# Side-chain substitutions in a nanobody directed at archaeal SRP19

How can a binder cover a hydrophobic patch that is surrounded by charge? Burying nonpolar surface is favorable, but stripping water from a charged group is costly unless a partner takes its place. This problem arose on the archaeal signal recognition particle 19 kDa protein (SRP19), at a site where isoleucines and a proline lay among lysines, an arginine and several acidic residues.

Target sequence: MPDKSKIVIWPIYFDAARSRDEGRMVSREYAINEPNLDMIITASIKSGLKPEIEREKKHPKTWHKPEAAGRILVAKKGSKSATLKKIAGSLKMKYKKQATGKRG

Starting nanobody (VHH): QVQLVQSGGGLVQAGGSLRLSCAASVRLSRIYIMGWYRQAPGKQRELVADITYDGSTDYADSGKGRFTISRDNAKNTVYLQMNRLKPEDTAVYYCHAYLYTRPVEPAWGQGTQVTVSS

Here is the predicted structure of the unmutated complex.
Amino acid sequence: MPDKSKIVIWPIYFDAARSRDEGRMVSREYAINEPNLDMIITASIKSGLKPEIEREKKHPKTWHKPEAAGRILVAKKGSKSATLKKIAGSLKMKYKKQATGKRG
Amino acid sequence: QVQLVQSGGGLVQAGGSLRLSCAASVRLSRIYIMGWYRQAPGKQRELVADITYDGSTDYADSGKGRFTISRDNAKNTVYLQMNRLKPEDTAVYYCHAYLYTRPVEPAWGQGTQVTVSS
């Protein structure tokens, strides 16, 4: 287990195509399609966090999917749920803006 | 260590335009987020615009519609085109970059003054 002062965040936590049993940890309202590690890193930075990146780590529920490898660790300064919601909000804001702003 | 070389600031009359440049000492593909913050006297440093690794852009409301951020990967350079400048845009503009490091750490340019006279 990582240091108790840090929380582990995997891309699958935000995956709209996964059930909670498959590893999603936010409601589908806060989830996005095909989250990857670089998206999570960027969203955590935009949320004011200082992510530590572990690219080679593999989640047990995504072991067979190399493109889903990697996780971040962020300092635990509040609940894990609140941190995930902040990151999820940043993810939706950024990718929703990108989709909306380019339709011309 | 990444170096960010800023250029393009200066004095301009209201309604005018300036283009800021920020050249990185590494390939832009090694940068998660790159862009500008600004700080006016007596105010907090605020985001102006940034561009992420996938080419998507984000703008603060104060410059939206007037400012455009872009990149030239061949020159490892990001540009901020500032049009219809107002005296309120007067500030020191700082280029910043977040790199693929562990932990992720920002790099900053030394700043360039933009002064918009009425």

All structures were predicted and every statement about binding was inferred from them; nothing was measured. Residues are numbered sequentially along each chain, not by an antibody numbering scheme. A script chose the substitutions, all in the nanobody, and each variant was compared with the template, the best design up to that point.

In the starting model, the nanobody's CDR1 loop rested on a target helix, with Tyr32 against the target's Asp38 and Ile41, and Ile33 against its Thr42 and Ile45. CDR2 faced the target's helical Lys46 and Lys94. CDR3 reached from target Ile45, where its Tyr98 packed, to the loop and strand spanning target Pro51 to Glu54.

## Tyr53→Asn and Val104→Ser

The variant combining Tyr53→Asn in CDR2 with Val104→Ser in CDR3 scored below the template. Tyr53 had rested on target Asp38, whereas asparagine found no lasting partner. Val104 had packed against the target's Ile45, Pro51 and Ile53 and made a backbone hydrogen bond to Pro51. Serine touched target Lys50 and Pro51 but gave up the isoleucines and that bond. Reduced packing was a plausible cause, although neither substitution could be singled out.

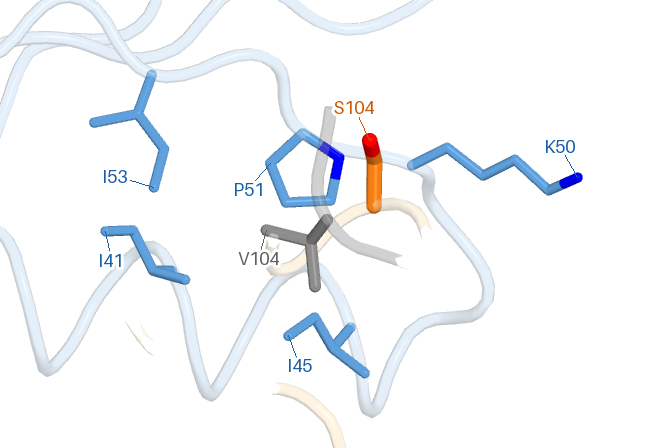
Val104→Ser, with the old side chain in gray, the new one in orange, and target Ile45, Lys50, Pro51 and Ile53 in blue. These views use one predicted model apiece and draw its polar contacts as dashes; only those that persist from model to model count as bonds in the text.

## Asp58→Pro

Asp58→Pro, in CDR2, was predicted to be severely damaging. The aspartate had formed a salt bridge with target Lys46, and without it no reliable pose emerged. Proline both removes the charge and restricts the backbone, so either effect could have contributed.

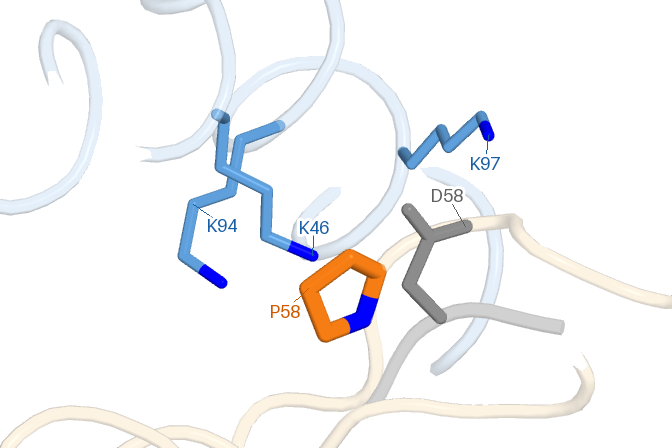
Asp58→Pro near target Lys46, Lys94 and Lys97, with the variant superimposed on the earlier pose.

## Ser56→Asn

With Ser56→Asn in CDR2, the nanobody was less likely to bind, by the model. Serine had hydrogen-bonded to target Lys94, while asparagine merely lay against it. The nanobody's Tyr53 and Asp54 gained hydrogen bonds to target Tyr95, but these evidently did not compensate. The short hydroxyl side chain seemed better placed to meet the lysine.

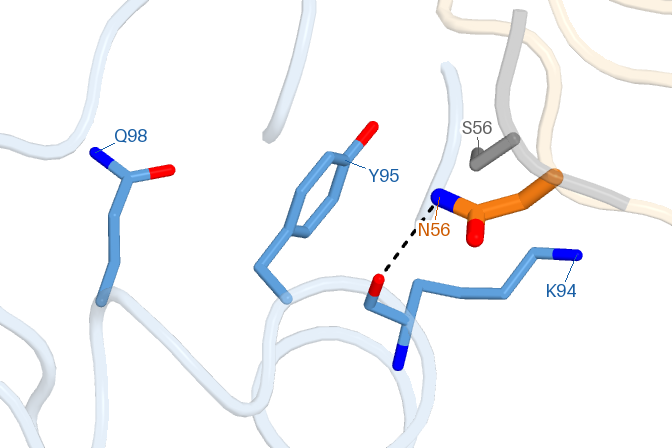
Ser56→Asn beside target Lys94, Tyr95 and Gln98.

## Tyr53→Val

Tyr53→Val came out behind in the prediction. The tyrosine had packed against target Asp38, and the variant could not be placed with confidence. Valine is hydrophobic but short, so the position may have needed the reach of an aromatic ring.

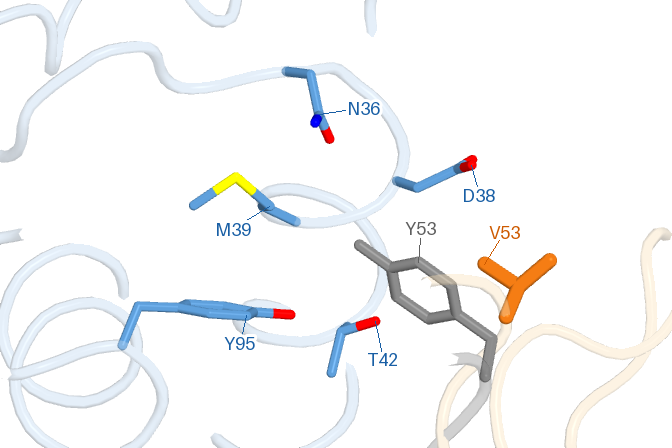
Tyr53→Val near target Asp38, Met39, Thr42 and Tyr95.

## Arg102→Leu

In CDR3, Arg102→Leu was predicted to diminish binding. Arginine had formed a salt bridge with target Glu54; leucine instead packed against the target's Glu52 and Ile53. Nonpolar contact was apparently a poor exchange for charge pairing along this acidic stretch.

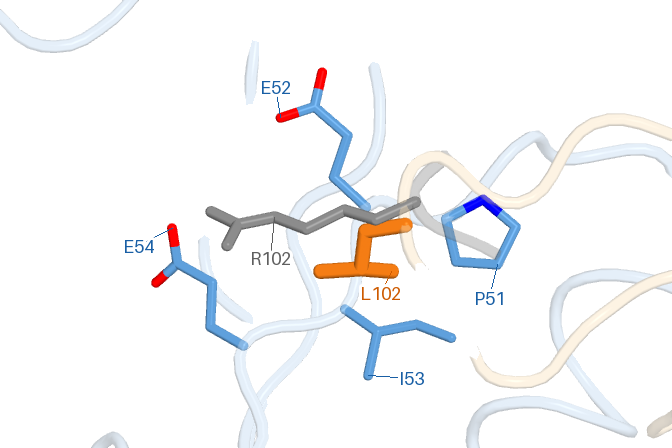
Arg102→Leu beside target Glu52, Ile53 and Glu54.

## Asp54→Gln

The CDR2 variant Asp54→Gln scored below the template. Aspartate had only grazed target Tyr95, yet glutamine left the pose uncertain. So light a contact did not explain the result, though a negative charge may have been useful near the target's lysines.

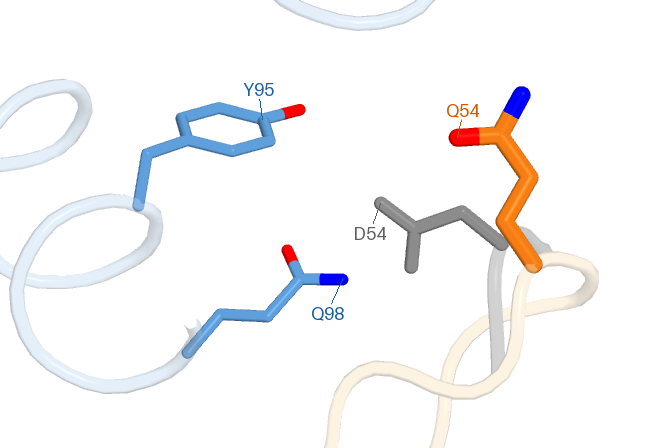
Asp54→Gln near target Tyr95 and Gln98, with the variant superimposed on the earlier pose.

## Asp58→Tyr

Asp58→Tyr fell far behind in the prediction. As with proline, the carboxylate that paired with target Lys46 was gone and no dependable pose was found. Because tyrosine imposes no unusual backbone restriction, the lost charge was the simplest explanation for both results. The starting design remained the template.

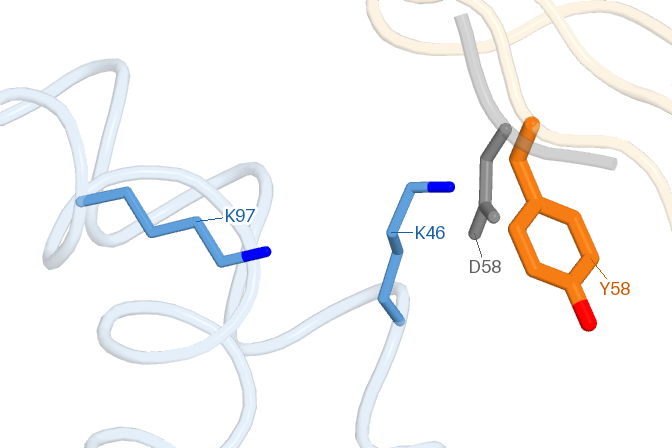
Asp58→Tyr near target Lys46 and Lys97.

## Tyr32→Leu and Pro103→Arg

Together, Tyr32→Leu in CDR1 and Pro103→Arg in CDR3 were predicted to boost binding, and this variant became the template. Leucine kept the tyrosine's contact with target Ile41 but left Asp38. Proline had brushed target Pro51 and Glu52, and arginine brushed only Pro51.

The notable gains were next door, where the nanobody's Arg102 acquired a salt bridge with target Glu52 and a backbone hydrogen bond with target Ile53. Removing proline may have let CDR3 settle along the strand, or leucine may have fitted the helix better. Neither substitution was tested alone.

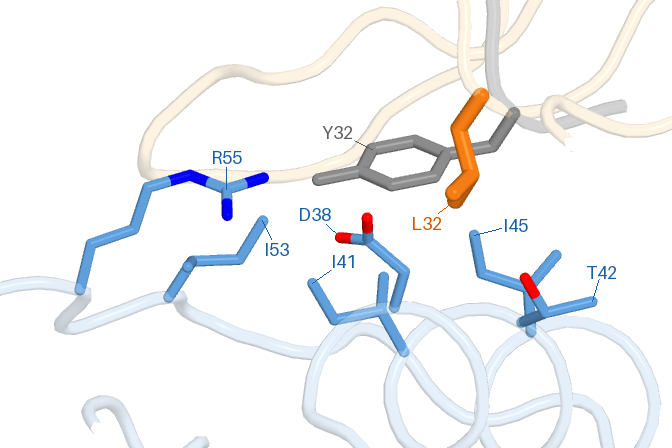
Tyr32→Leu near target Asp38, Ile41, Thr42 and Ile45.

## Asp50→Asn

The CDR2 substitution Asp50→Asn made binding much less likely, by the model. The salt bridge to target Lys46 disappeared, and asparagine made no persistent contact. The nanobody's Thr52 and Asp58 also lost the contacts they had made with target Lys94 in the template. Since asparagine is nearly the same size and shape as aspartate, the comparison pointed strongly to charge.

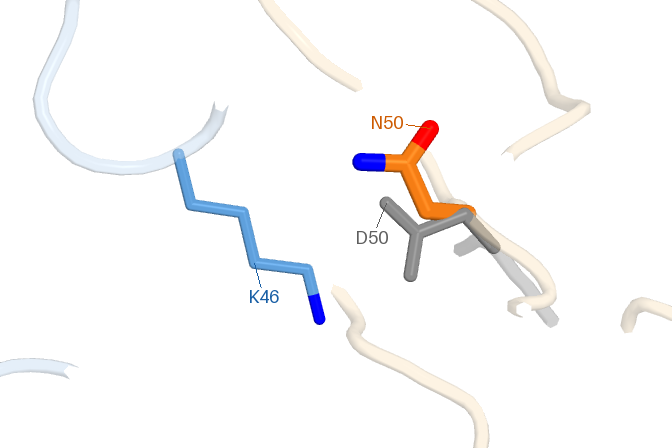
Asp50→Asn beside target Lys46.

## Tyr100→Trp

Tyr100→Trp, in CDR3, was predicted to be tolerated, scoring about level with the template, which was retained. Tyrosine had packed against the target's Asp38 and Arg55, whereas tryptophan lay against Asp38 and Ile41. The nanobody's Leu32 also reached target Ile45, and its Thr52 hydrogen-bonded to target Lys94. One set of contacts seemed to have been traded for another of similar value.

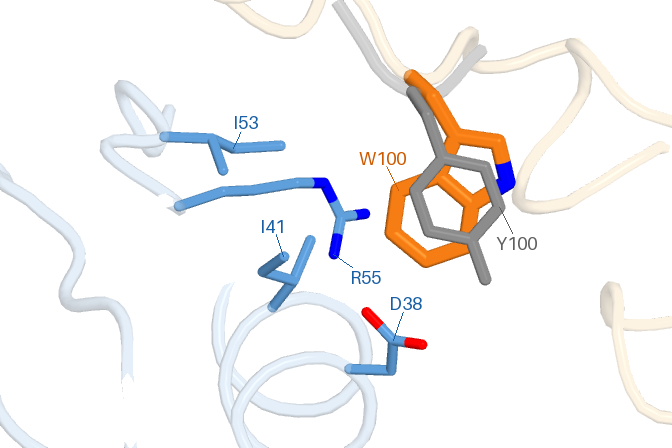
Tyr100→Trp among target Asp38, Ile41, Ile53 and Arg55.

## Tyr100→His

Tyr100→His came out behind the template in the prediction. Histidine hydrogen-bonded to target Arg55 but lost the tyrosine's packing, and the nanobody's Asp58 no longer paired with target Lys94. A hydrogen bond from a largely neutral ring was perhaps too little to replace the larger aromatic surface.

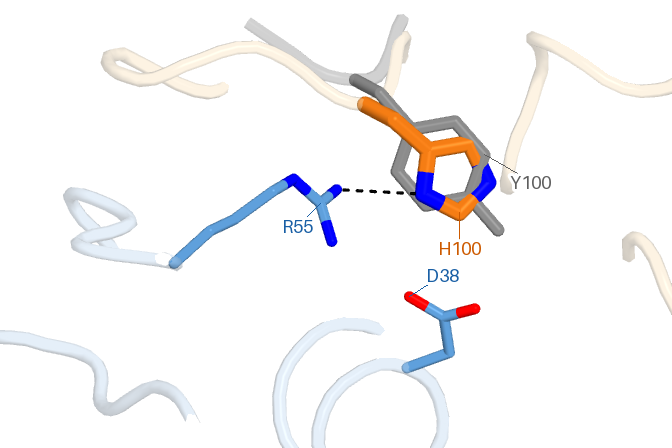
Tyr100→His near target Asp38 and Arg55.

## Asp54→Asn

Asp54→Asn was predicted to be damaging. Aspartate had lightly touched target Tyr95 and Gln98, while asparagine held no contact. In addition, the nanobody's Thr52, Ser56 and Asp58 all disengaged from target Lys94. Both amides had now scored below the acid, suggesting that its charge helped hold CDR2 near that lysine.

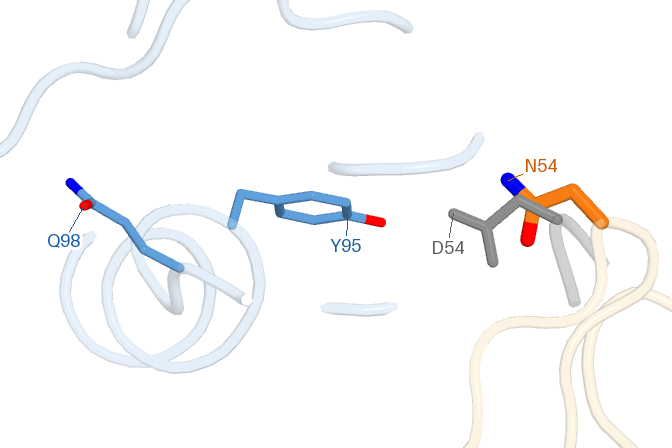
Asp54→Asn near target Tyr95 and Gln98.

## Asp54→Pro

The Asp54→Pro variant scored far below the template. The pose shifted, bringing proline against target Asp38, away from the aspartate's neighbors Tyr95 and Gln98. The nanobody's Tyr53 lost its own contact with target Asp38, and its Thr52 left target Lys94. Proline probably added a distortion of the loop to the loss of charge.

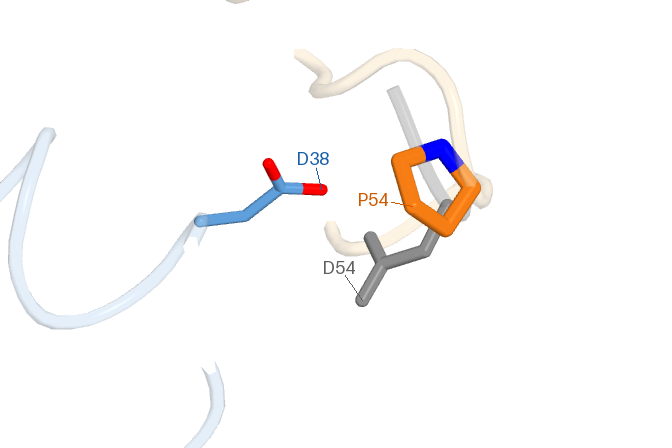
Asp54→Pro beside target Asp38, with the earlier binder superimposed on the new pose.

## Tyr100→Asp

Tyr100→Asp was predicted to be advantageous and supplied the next template. In place of aromatic packing against target Asp38 and Arg55, aspartate formed a salt bridge with Arg55. The nanobody's Thr52 and Tyr53 gained contact with target Thr42, and its Ile33 with target Lys46, although Leu32 left target Ile41.

The bridge from the nanobody's Asp58 to target Lys94 was lost here too, so its loss alone was unlikely to explain the histidine result. A full negative charge facing the arginine appeared to repay the missing ring as a neutral hydrogen bond had not.

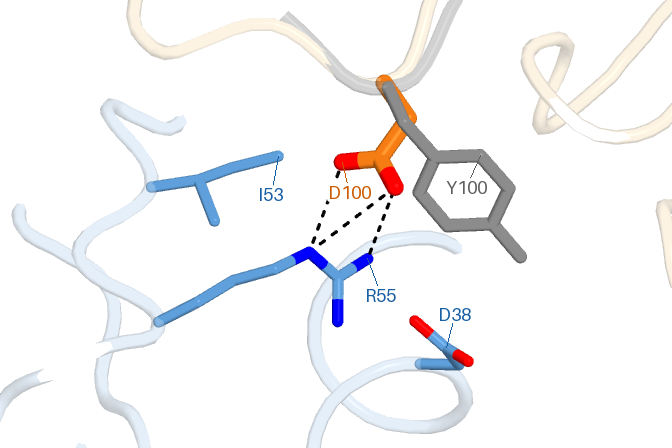
Tyr100→Asp near target Asp38, Ile53 and Arg55.

## Val104→Leu

By the model, Val104→Leu made binding less likely. Leucine still packed against the target's Ile45, Pro51 and Ile53, but the backbone hydrogen bond to Pro51 was missing, as was the contact between the nanobody's Ile33 and target Lys46. The longer side chain may have held CDR3 slightly off the surface. Hydrophobicity alone did not seem sufficient.

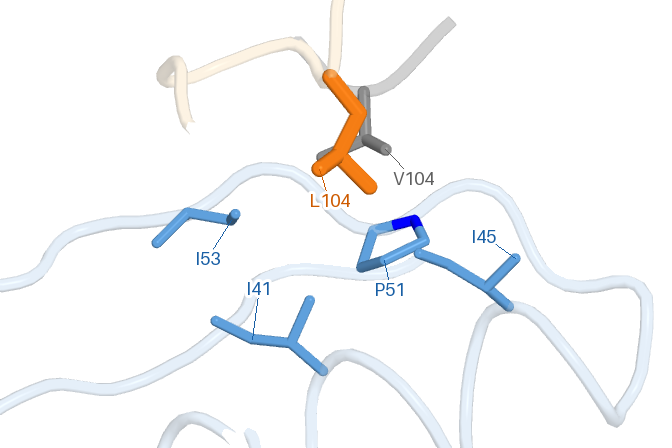
Val104→Leu against target Ile45, Pro51 and Ile53.

## Thr52→Ser

Thr52→Ser, in CDR2, left predicted binding essentially unchanged and was not carried forward. Threonine had packed against target Thr42, whereas serine hydrogen-bonded to target Lys94. The nanobody's Tyr53 also lost contact with target Thr42. The polar gain may have balanced the lost packing.

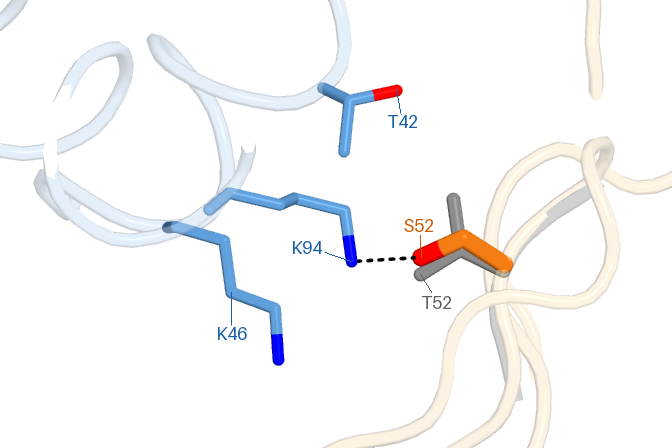
Thr52→Ser near target Thr42, Lys46 and Lys94.

## Pro106→Glu

In CDR3, Pro106→Glu came out ahead in the prediction and was kept. Neither side chain made sustained contact with the target. Elsewhere, the nanobody's Leu32 regained target Ile41, while its Ile33 lost target Lys46. These small changes did not account for the gain, which may have arisen indirectly from loop conformation or overall charge.

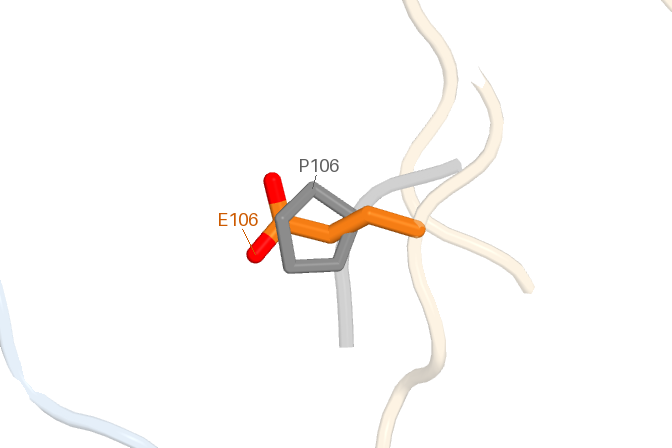
Pro106→Glu, with no target residue close enough to be drawn.

## The design carrying Tyr32→Leu, Tyr100→Asp, Pro103→Arg and Pro106→Glu

This was the best design overall. It scored far above the starting nanobody, and its interface was predicted with confidence.

Final sequence: QVQLVQSGGGLVQAGGSLRLSCAASVRLSRILIMGWYRQAPGKQRELVADITYDGSTDYADSGKGRFTISRDNAKNTVYLQMNRLKPEDTAVYYCHAYLDTRRVEEAWGQGTQVTVSS

In this model, the nanobody's Asp54 formed a salt bridge with target Lys94, consistent with its earlier sensitivity to substitution. Its Tyr53 packed against target Asp38 and Thr42 and hydrogen-bonded to the backbone of target Met39. Its Arg103 joined Arg102 in pairing with target Glu52, but also lay near the like charge of target Lys6.

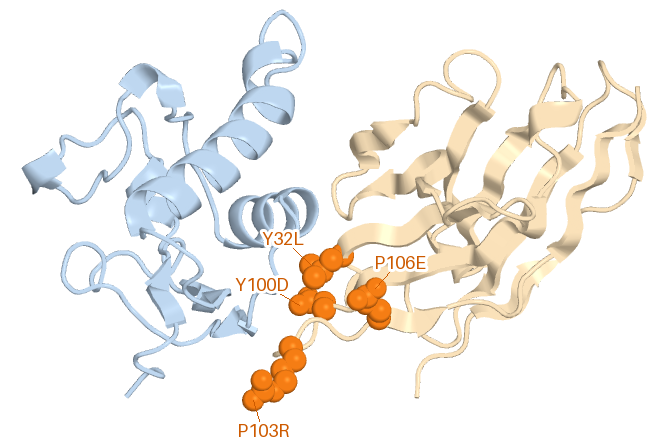
The final complex, with the target in pale blue, the nanobody in pale orange, and the side chains that differ from the start as orange spheres.

## What the predictions favored at this site

The predictions favored acidic side chains opposite the target's basic residues. Nanobody Asp50 and Asp58 met target Lys46, and replacing either carried a large predicted penalty. Asp54 and the hydroxyl of Ser56 served target Lys94, while Asp100 paired with target Arg55. Opposite the target's acidic strand the preference reversed, favoring arginine at nanobody position 102.

Between these charges, the modelled interface rested on closely fitted packing. Nanobody Leu32, Ile33 and Tyr98 covered the helix at target Ile41, Thr42 and Ile45, and compact Val104 suited the patch formed by target Ile45, Pro51 and Ile53. Tyrosine was preferred at nanobody position 53, while position 52 accepted threonine or serine. Leu32 and Arg103 were supported only as a pair, and Glu106 had no direct partner.

The changes to avoid, by the model, were neutralizing the CDR2 aspartates, even with similar amides, or replacing them with proline; shortening Tyr53; removing the charge of Arg102; and enlarging Ser56 or Val104.